Side-chain swaps in an antibody against an actinomycete carrier domain

The target, a carrier domain-containing protein from Actinomycetes: MITETAFIQIVRDELALPLAETDLENDFDKVVSWDSLHLLRLIAAVEKETGKRVSVGKLLSERSLRGIYTLLAA

The starting antibody's heavy and light variable domains: VH: EVQLVESGGGLIQPGGSLRLSCAASGLTVSGYDMSWVRQAPGKGLEWVSVILRGGSTLYADSVKGRFTISRDNSKNTLYLQMNSLRAEDTAVYYCARGFLTLDSWGQGTLVTVSS VL: DIQMTQSPSSLSASVGDRVTITCQASQDEVAFFNWYQQKPGKAPKLLIYDADLLHTGVPSRFSGSGSGTDFTFTISSLQPEDIATYYCQQVNIYGMTFGQGTRLEIK

Co-folded model of the target and the binder:
Amino acid sequence: MITETAFIQIVRDELALPLAETDLENDFDKVVSWDSLHLLRLIAAVEKETGKRVSVGKLLSERSLRGIYTLLAA
Amino acid sequence: EVQLVESGGGLIQPGGSLRLSCAASGLTVSGYDMSWVRQAPGKGLEWVSVILRGGSTLYADSVKGRFTISRDNSKNTLYLQMNSLRAEDTAVYYCARGFLTLDSWGQGTLVTVSS
Amino acid sequence: DIQMTQSPSSLSASVGDRVTITCQASQDEVAFFNWYQQKPGKAPKLLIYDADLLHTGVPSRFSGSGSGTDFTFTISSLQPEDIATYYCQQVNIYGMTFGQGTRLEIK
């Protein structure tokens, strides 16, 4: 299970998003840089951190990084 | 209802250039990843390019340096500029919404590259 | 440079048959995996995404499974309207690759 601290570090270090867009609470409609490559990179980094395969399809409906974290931490 | 309508296909000689357009309705092009996929007559699907929502682009190796994907947000239109065309570029060209999934497709426009 | 190989390339089956199509990746670099249906003269349409999730409105007779390099698509009871070519697709950070297609015909 990934911790919030580790997840936040991945977001900051691995996704190449502008720092202002890394707030977990932002709706993706307001995160103008966010795209499908960011999601793939995020998932790859989480898999590396946890050693576990992540099901990407259920994450596609999430509207924020917080929502994604909540599903991953469940 | 999402609709994607391709246009700009036609007959062109090898070495020529052509620009395809994909007019979108029911979605804002800048809000999604948008792809081009082609299908040569009687053949399978081949991905060509994507412009990601954030503006980054990826290309299949077979078209790198010759094709350029772009969008005009004021016209809600996706483009594919095709330069240095070759016979093997002959195909129906589809635009599609997405990258991880291609969940809406146009009906395609035919490009024929022949002497 | 990942290749997706579908098997079989074509098949004929009777209405009501169980149909299975497989797709194998040349390398374990698949990040996301989908199945599409293309009926003659039409654009493709998404059936299954993330290996096993049905796209909205897709009949439950369609299913998918698999992970890593080996993926399977199943029609549990073939219907006349399922005449089509089926394509697998992988997506990764470099782009996407389709399989060569499987043409499905009704006997």

Numbering runs sequentially along each chain. On the target, the site includes a loop from Val31 to Asp35, helical residues Ser36, Leu37 and Leu40, and a second patch from Ser55 to Leu60. The heavy chain mainly meets the loop and helix, while the light chain reaches the helix and second patch.

All structures and binding effects here are computed predictions, not laboratory measurements. Each design is compared with the template, the best design so far.

What does heavy F99Y do, where Phe99 in CDR-H3 rests against target Ser36? It is predicted to boost binding and becomes the template. Tyr99 keeps the same contact. Its hydroxyl may suit this polar spot, but no new hydrogen bond appears to explain the gain.

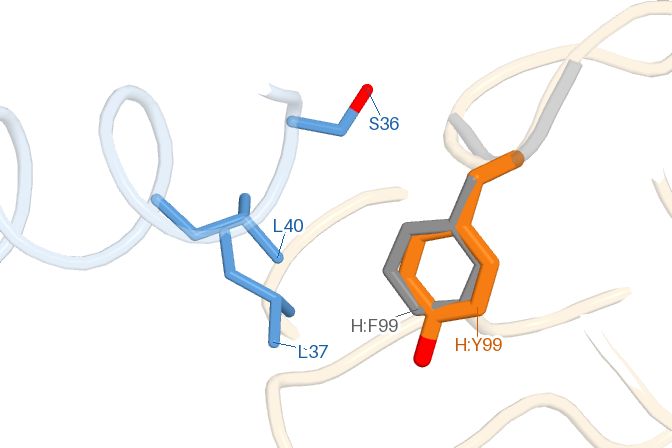
Heavy F99Y beside target Ser36, Leu37 and Leu40, with the old side chain gray, the new one orange and target residues blue. Each close-up shows one of several predicted models, with close polar atoms joined by dashes; some don't hold up in repeat predictions, and the text doesn't count them.

How does heavy L100N with light D50F fare? Leu100 in CDR-H3 lies against target Ser36 and Leu40, and Asp50 in CDR-L2 hydrogen-bonds to the target's Gly57 backbone. The design scores far below the template. Asn100 adds a bond to the Ser36 backbone, while Phe50 trades its predecessor's bond for contact with target Val56 and Leu60. Either swap could be costly, as one makes a nonpolar contact polar and the other does the reverse.

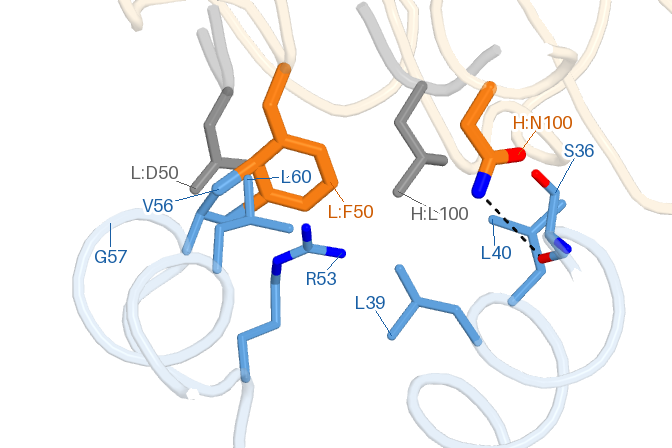
Heavy L100N and light D50F near target Ser36, Leu40, Val56, Gly57 and Leu60.

What about heavy D33P with light D50E? Asp33 in CDR-H1 hydrogen-bonds to target Ser36, and Asp50 to the Gly57 backbone. Predicted binding falls sharply, and the antibody cannot be placed reliably. Proline lacks a side-chain bonding group and glutamate reaches farther than aspartate, so either could upset the fit.

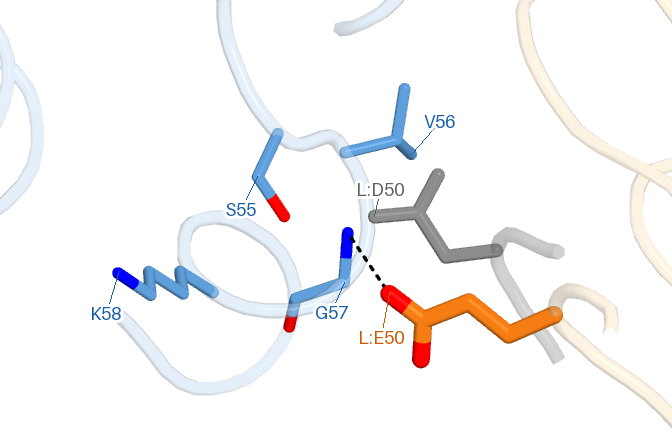
Light D50E with target Ser55, Val56, Gly57 and Lys58.

What follows from light N92W, where Asn92 in CDR-L3 only grazes target Leu37 and Leu40? The swap is predicted to diminish binding. Trp92 merely brushes Leu40, and heavy Arg53 loses its bond to the target's Val31 backbone. The bulky ring may nudge the antibody without finding useful packing.

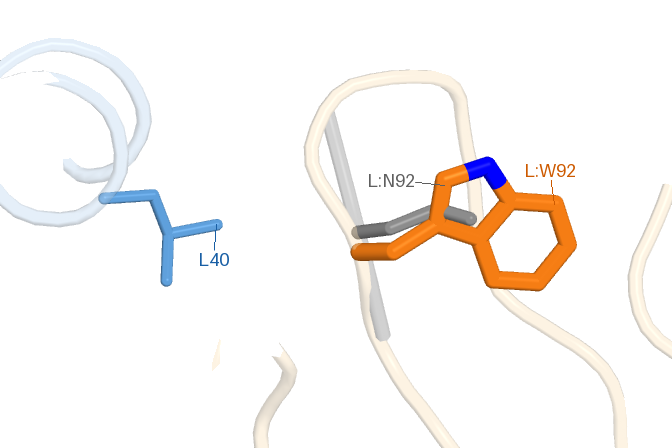
Light N92W beside target Leu40.

How does heavy G31R/G54S compare? Gly31 in CDR-H1 has no lasting target contact, and Gly54 in CDR-H2 skims target Val32, Ser33 and Asp35. This design scores above the template and replaces it. Ser54 settles against Ser33 and Asp35 and hydrogen-bonds to the latter, while Arg31 just reaches target Asp29. Heavy Arg53 also gains contact with Asp35, though heavy Asp33 loses its bond to the Ser36 backbone. The serine's bond is a plausible benefit, as is positive charge near an acidic surface, but neither swap is tested alone.

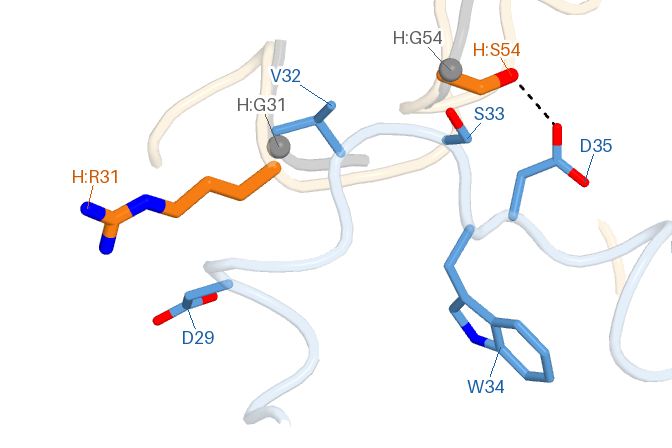
Heavy G31R/G54S near target Asp29, Val32, Ser33, Trp34 and Asp35.

What happens with heavy L100T and light Y49V? Leu100 touches target Ser36 and Leu40, and the framework residue Tyr49 covers target Gly57 and Leu60. The pair is predicted to diminish binding greatly. Thr100 retains only Leu40, Val49 hardly reaches Leu60, and light Asp50 loses a bond to target Ser55. The smaller side chains probably leave the interface underfilled.

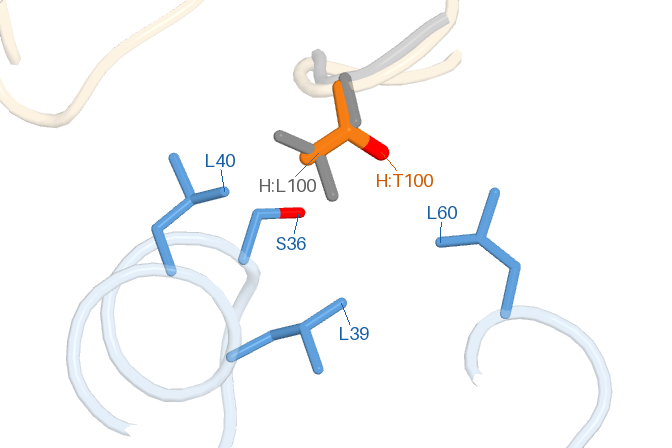
Heavy L100T among target Ser36, Leu39, Leu40 and Leu60.

What is the effect of heavy R53L/S54L? Arg53 in CDR-H2 hydrogen-bonds to the backbone of target Phe28, Val31 and Trp34, and Ser54 bonds to Asp35. The result scores well below the template. Both leucines touch Asp35, and Leu54 bonds to it through its own backbone, but the arginine's network is gone. Heavy Asp33 also ends up near the like-charged Asp35. Nonpolar side chains seem poor partners for this loop's exposed oxygens.

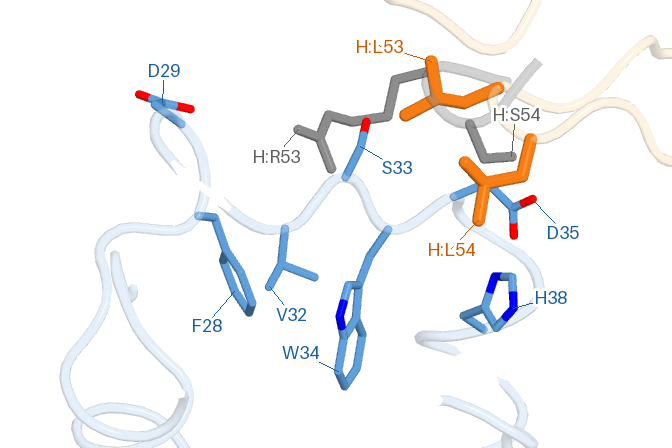
Heavy R53L/S54L with target Phe28, Ser33, Trp34, Asp35 and His38.

Where does heavy D33G/L100K land, given that Asp33 bonds to target Ser36 and Leu100 meets Ser36 and Leu40? It scores far below the template, with no dependable binding arrangement. Removing a hydrogen-bonding side chain and putting a charge beside target leucines are both plausible causes.

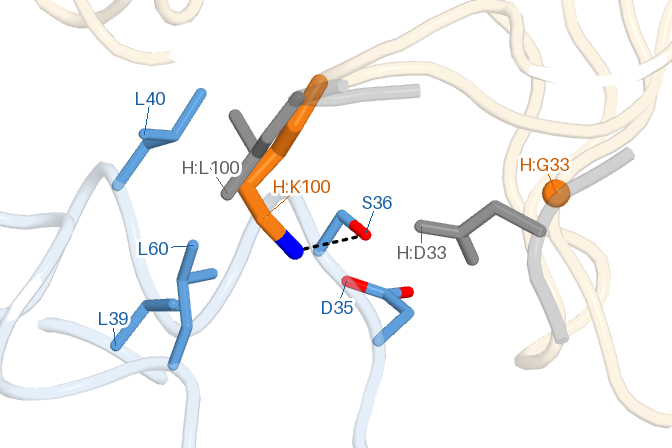
Heavy D33G/L100K near target Asp35, Ser36, Leu39, Leu40 and Leu60.

How do heavy Y99D and light D50Y perform? In the current template, Tyr99 leans on target Ser36 and Leu37, while Asp50 bonds to target Ser55 and the backbone of Val56 and Gly57. A large loss of binding is predicted. Asp99 bonds to Ser36 but leaves Leu37, and position 50 shifts its bonds to target Glu47 and Arg53. The new bonds apparently cannot replace the ring's packing and the aspartate's original grip.

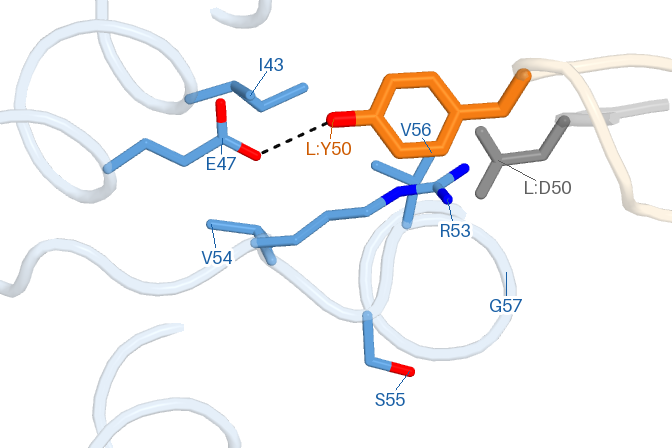
Light D50Y with target Glu47, Arg53, Ser55, Val56 and Gly57.

What does heavy L100N do alone, replacing the leucine that meets target Ser36 and Leu40? It is predicted to diminish binding severely. Asn100 keeps only Leu40, and the light chain loses some contact with target Gly57 and Lys58. This isolated swap suggests that position 100 needs nonpolar bulk, perhaps partly to keep both chains seated. It could also account for much of the loss in the earlier pairing with light D50F.

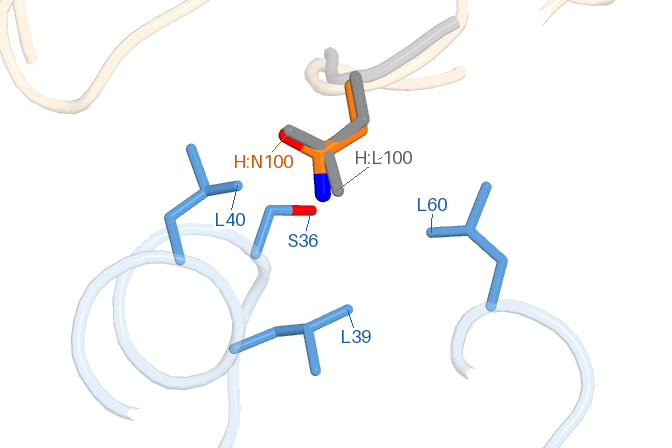
Heavy L100N with target Ser36, Leu39, Leu40 and Leu60.

What comes of heavy R53M/L100N, which alters both the arginine bonded to the target's loop backbone and the leucine against Ser36 and Leu40? The design falls far below the template. The antibody docks differently, with Met53 against target Gly57 and Lys58 and Asn100 bonded to target Glu47 and the Val54 backbone. Losing both anchors may release the original arrangement, but L100N is already costly alone, so methionine's share is unclear.

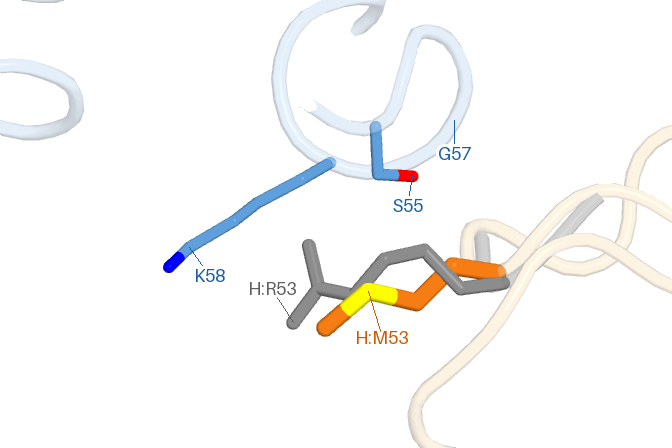
Heavy R53M near target Ser55, Gly57 and Lys58, with the old binder overlaid on the new pose.

How does light F32I/I93L turn out? Phe32 in CDR-L1 touches target Val56 and Gly57, and Ile93 in CDR-L3 touches target Leu40. The pair is predicted to boost binding and becomes the template. Ile32 keeps only Val56, Leu93 spans Leu37 and Leu40, and heavy Leu100 now reaches target Leu60. Reshaping these side chains while keeping them nonpolar may allow a closer fit, though their separate contributions are unknown.

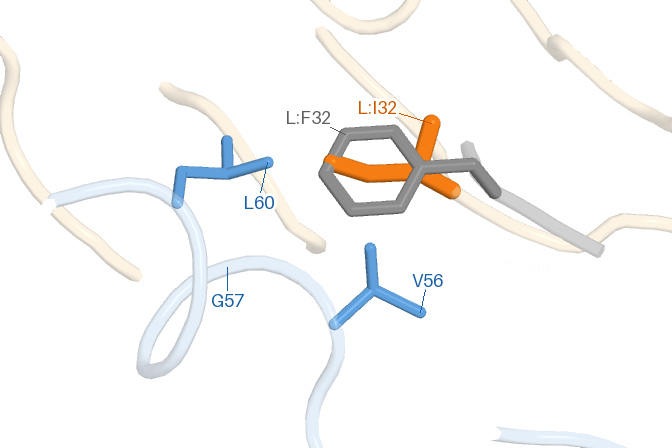
Light F32I beside target Val56, Gly57 and Leu60.

What about heavy L52F/Y99T? Leu52 in CDR-H2 sits against target Asp35 and Leu37, and Tyr99 against Ser36 and Leu37. Predicted binding drops steeply. Phe52 adds contact with Ser36, but Thr99 scarcely reaches that serine and loses Leu37. The missing ring at 99 is a likely cause, consistent with the design containing Y99D, although crowding by Phe52 may contribute.

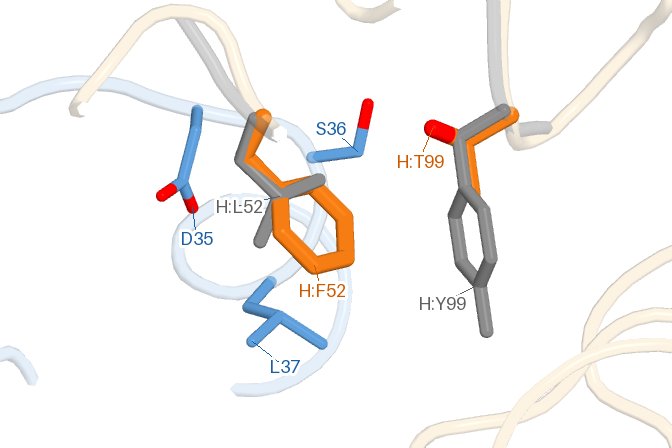
Heavy L52F/Y99T with target Asp35, Ser36 and Leu37.

What does heavy D33T/L100Q bring? Asp33 bonds to target Ser36, and Leu100 now contacts Ser36, Leu40 and Leu60. The design scores far below the template and yields no trustworthy pose. Threonine may not reproduce the aspartate's bond, and glutamine again brings a polar group to a largely nonpolar patch.

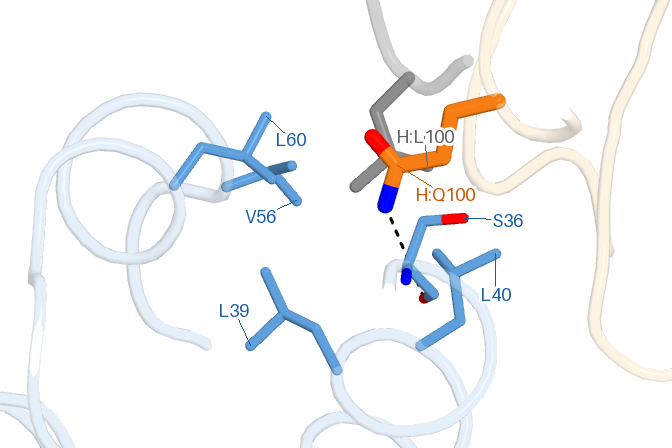
Heavy D33T/L100Q, drawn at position 100 with target Ser36, Leu39, Leu40, Val56 and Leu60.

What does light N92D do, where Asn92 lightly brushes target Leu37 and Leu40? Predicted binding is essentially unchanged, and the template stays. Asp92 makes the same faint contacts. Taken with N92W, this suggests an edge position that accepts a similarly sized negative residue more readily than a large ring.

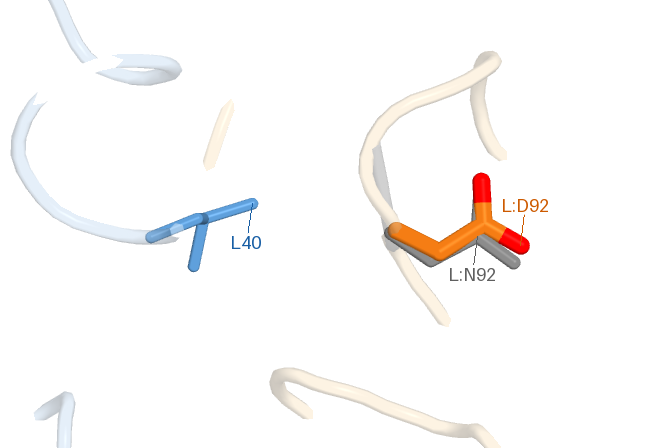
Light N92D beside target Leu40.

The best design carries heavy G31R/G54S/F99Y and light F32I/I93L. It scores far above the starting antibody, and its interface is modelled with confidence.

Its sequences: VH: EVQLVESGGGLIQPGGSLRLSCAASGLTVSRYDMSWVRQAPGKGLEWVSVILRSGSTLYADSVKGRFTISRDNSKNTLYLQMNSLRAEDTAVYYCARGYLTLDSWGQGTLVTVSS VL: DIQMTQSPSSLSASVGDRVTITCQASQDEVAIFNWYQQKPGKAPKLLIYDADLLHTGVPSRFSGSGSGTDFTFTISSLQPEDIATYYCQQVNLYGMTFGQGTRLEIK

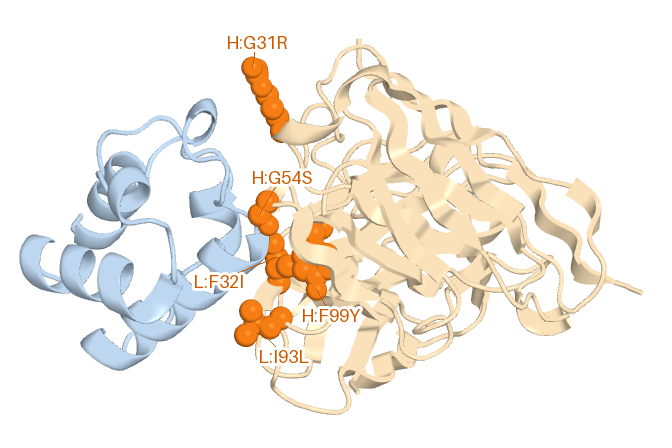
The final complex, with the target pale blue, the binder pale orange and side chains that differ from the start as orange spheres.

The predictions favor nonpolar packing against target Leu37, Leu40, Val56 and Leu60. Heavy Leu100 has the clearest support: asparagine alone is very costly, and every design with a polar or charged residue there fares badly. Heavy position 99 appears to want a ring, with tyrosine preferred to phenylalanine. Light Ile32 and Leu93 are favored as a pair, while heavy Leu52 and Leu58 cover target Leu37 and light Tyr49 covers Gly57 and Leu60.

Around this core, the predictions favor well-placed hydrogen-bonding groups: heavy Arg53 for the target's loop backbone, a small polar residue such as heavy Ser54 for Asp35, heavy Asp33 for Ser36, and light Asp50 for Ser55 and the Gly57 backbone. These positions change only alongside others, so their individual importance is less certain. The changes to avoid, on this evidence, are shrinking the rings at heavy 99 and light 49, making heavy 100 polar, replacing the polar anchors with nonpolar residues, and adding bulk at light 92.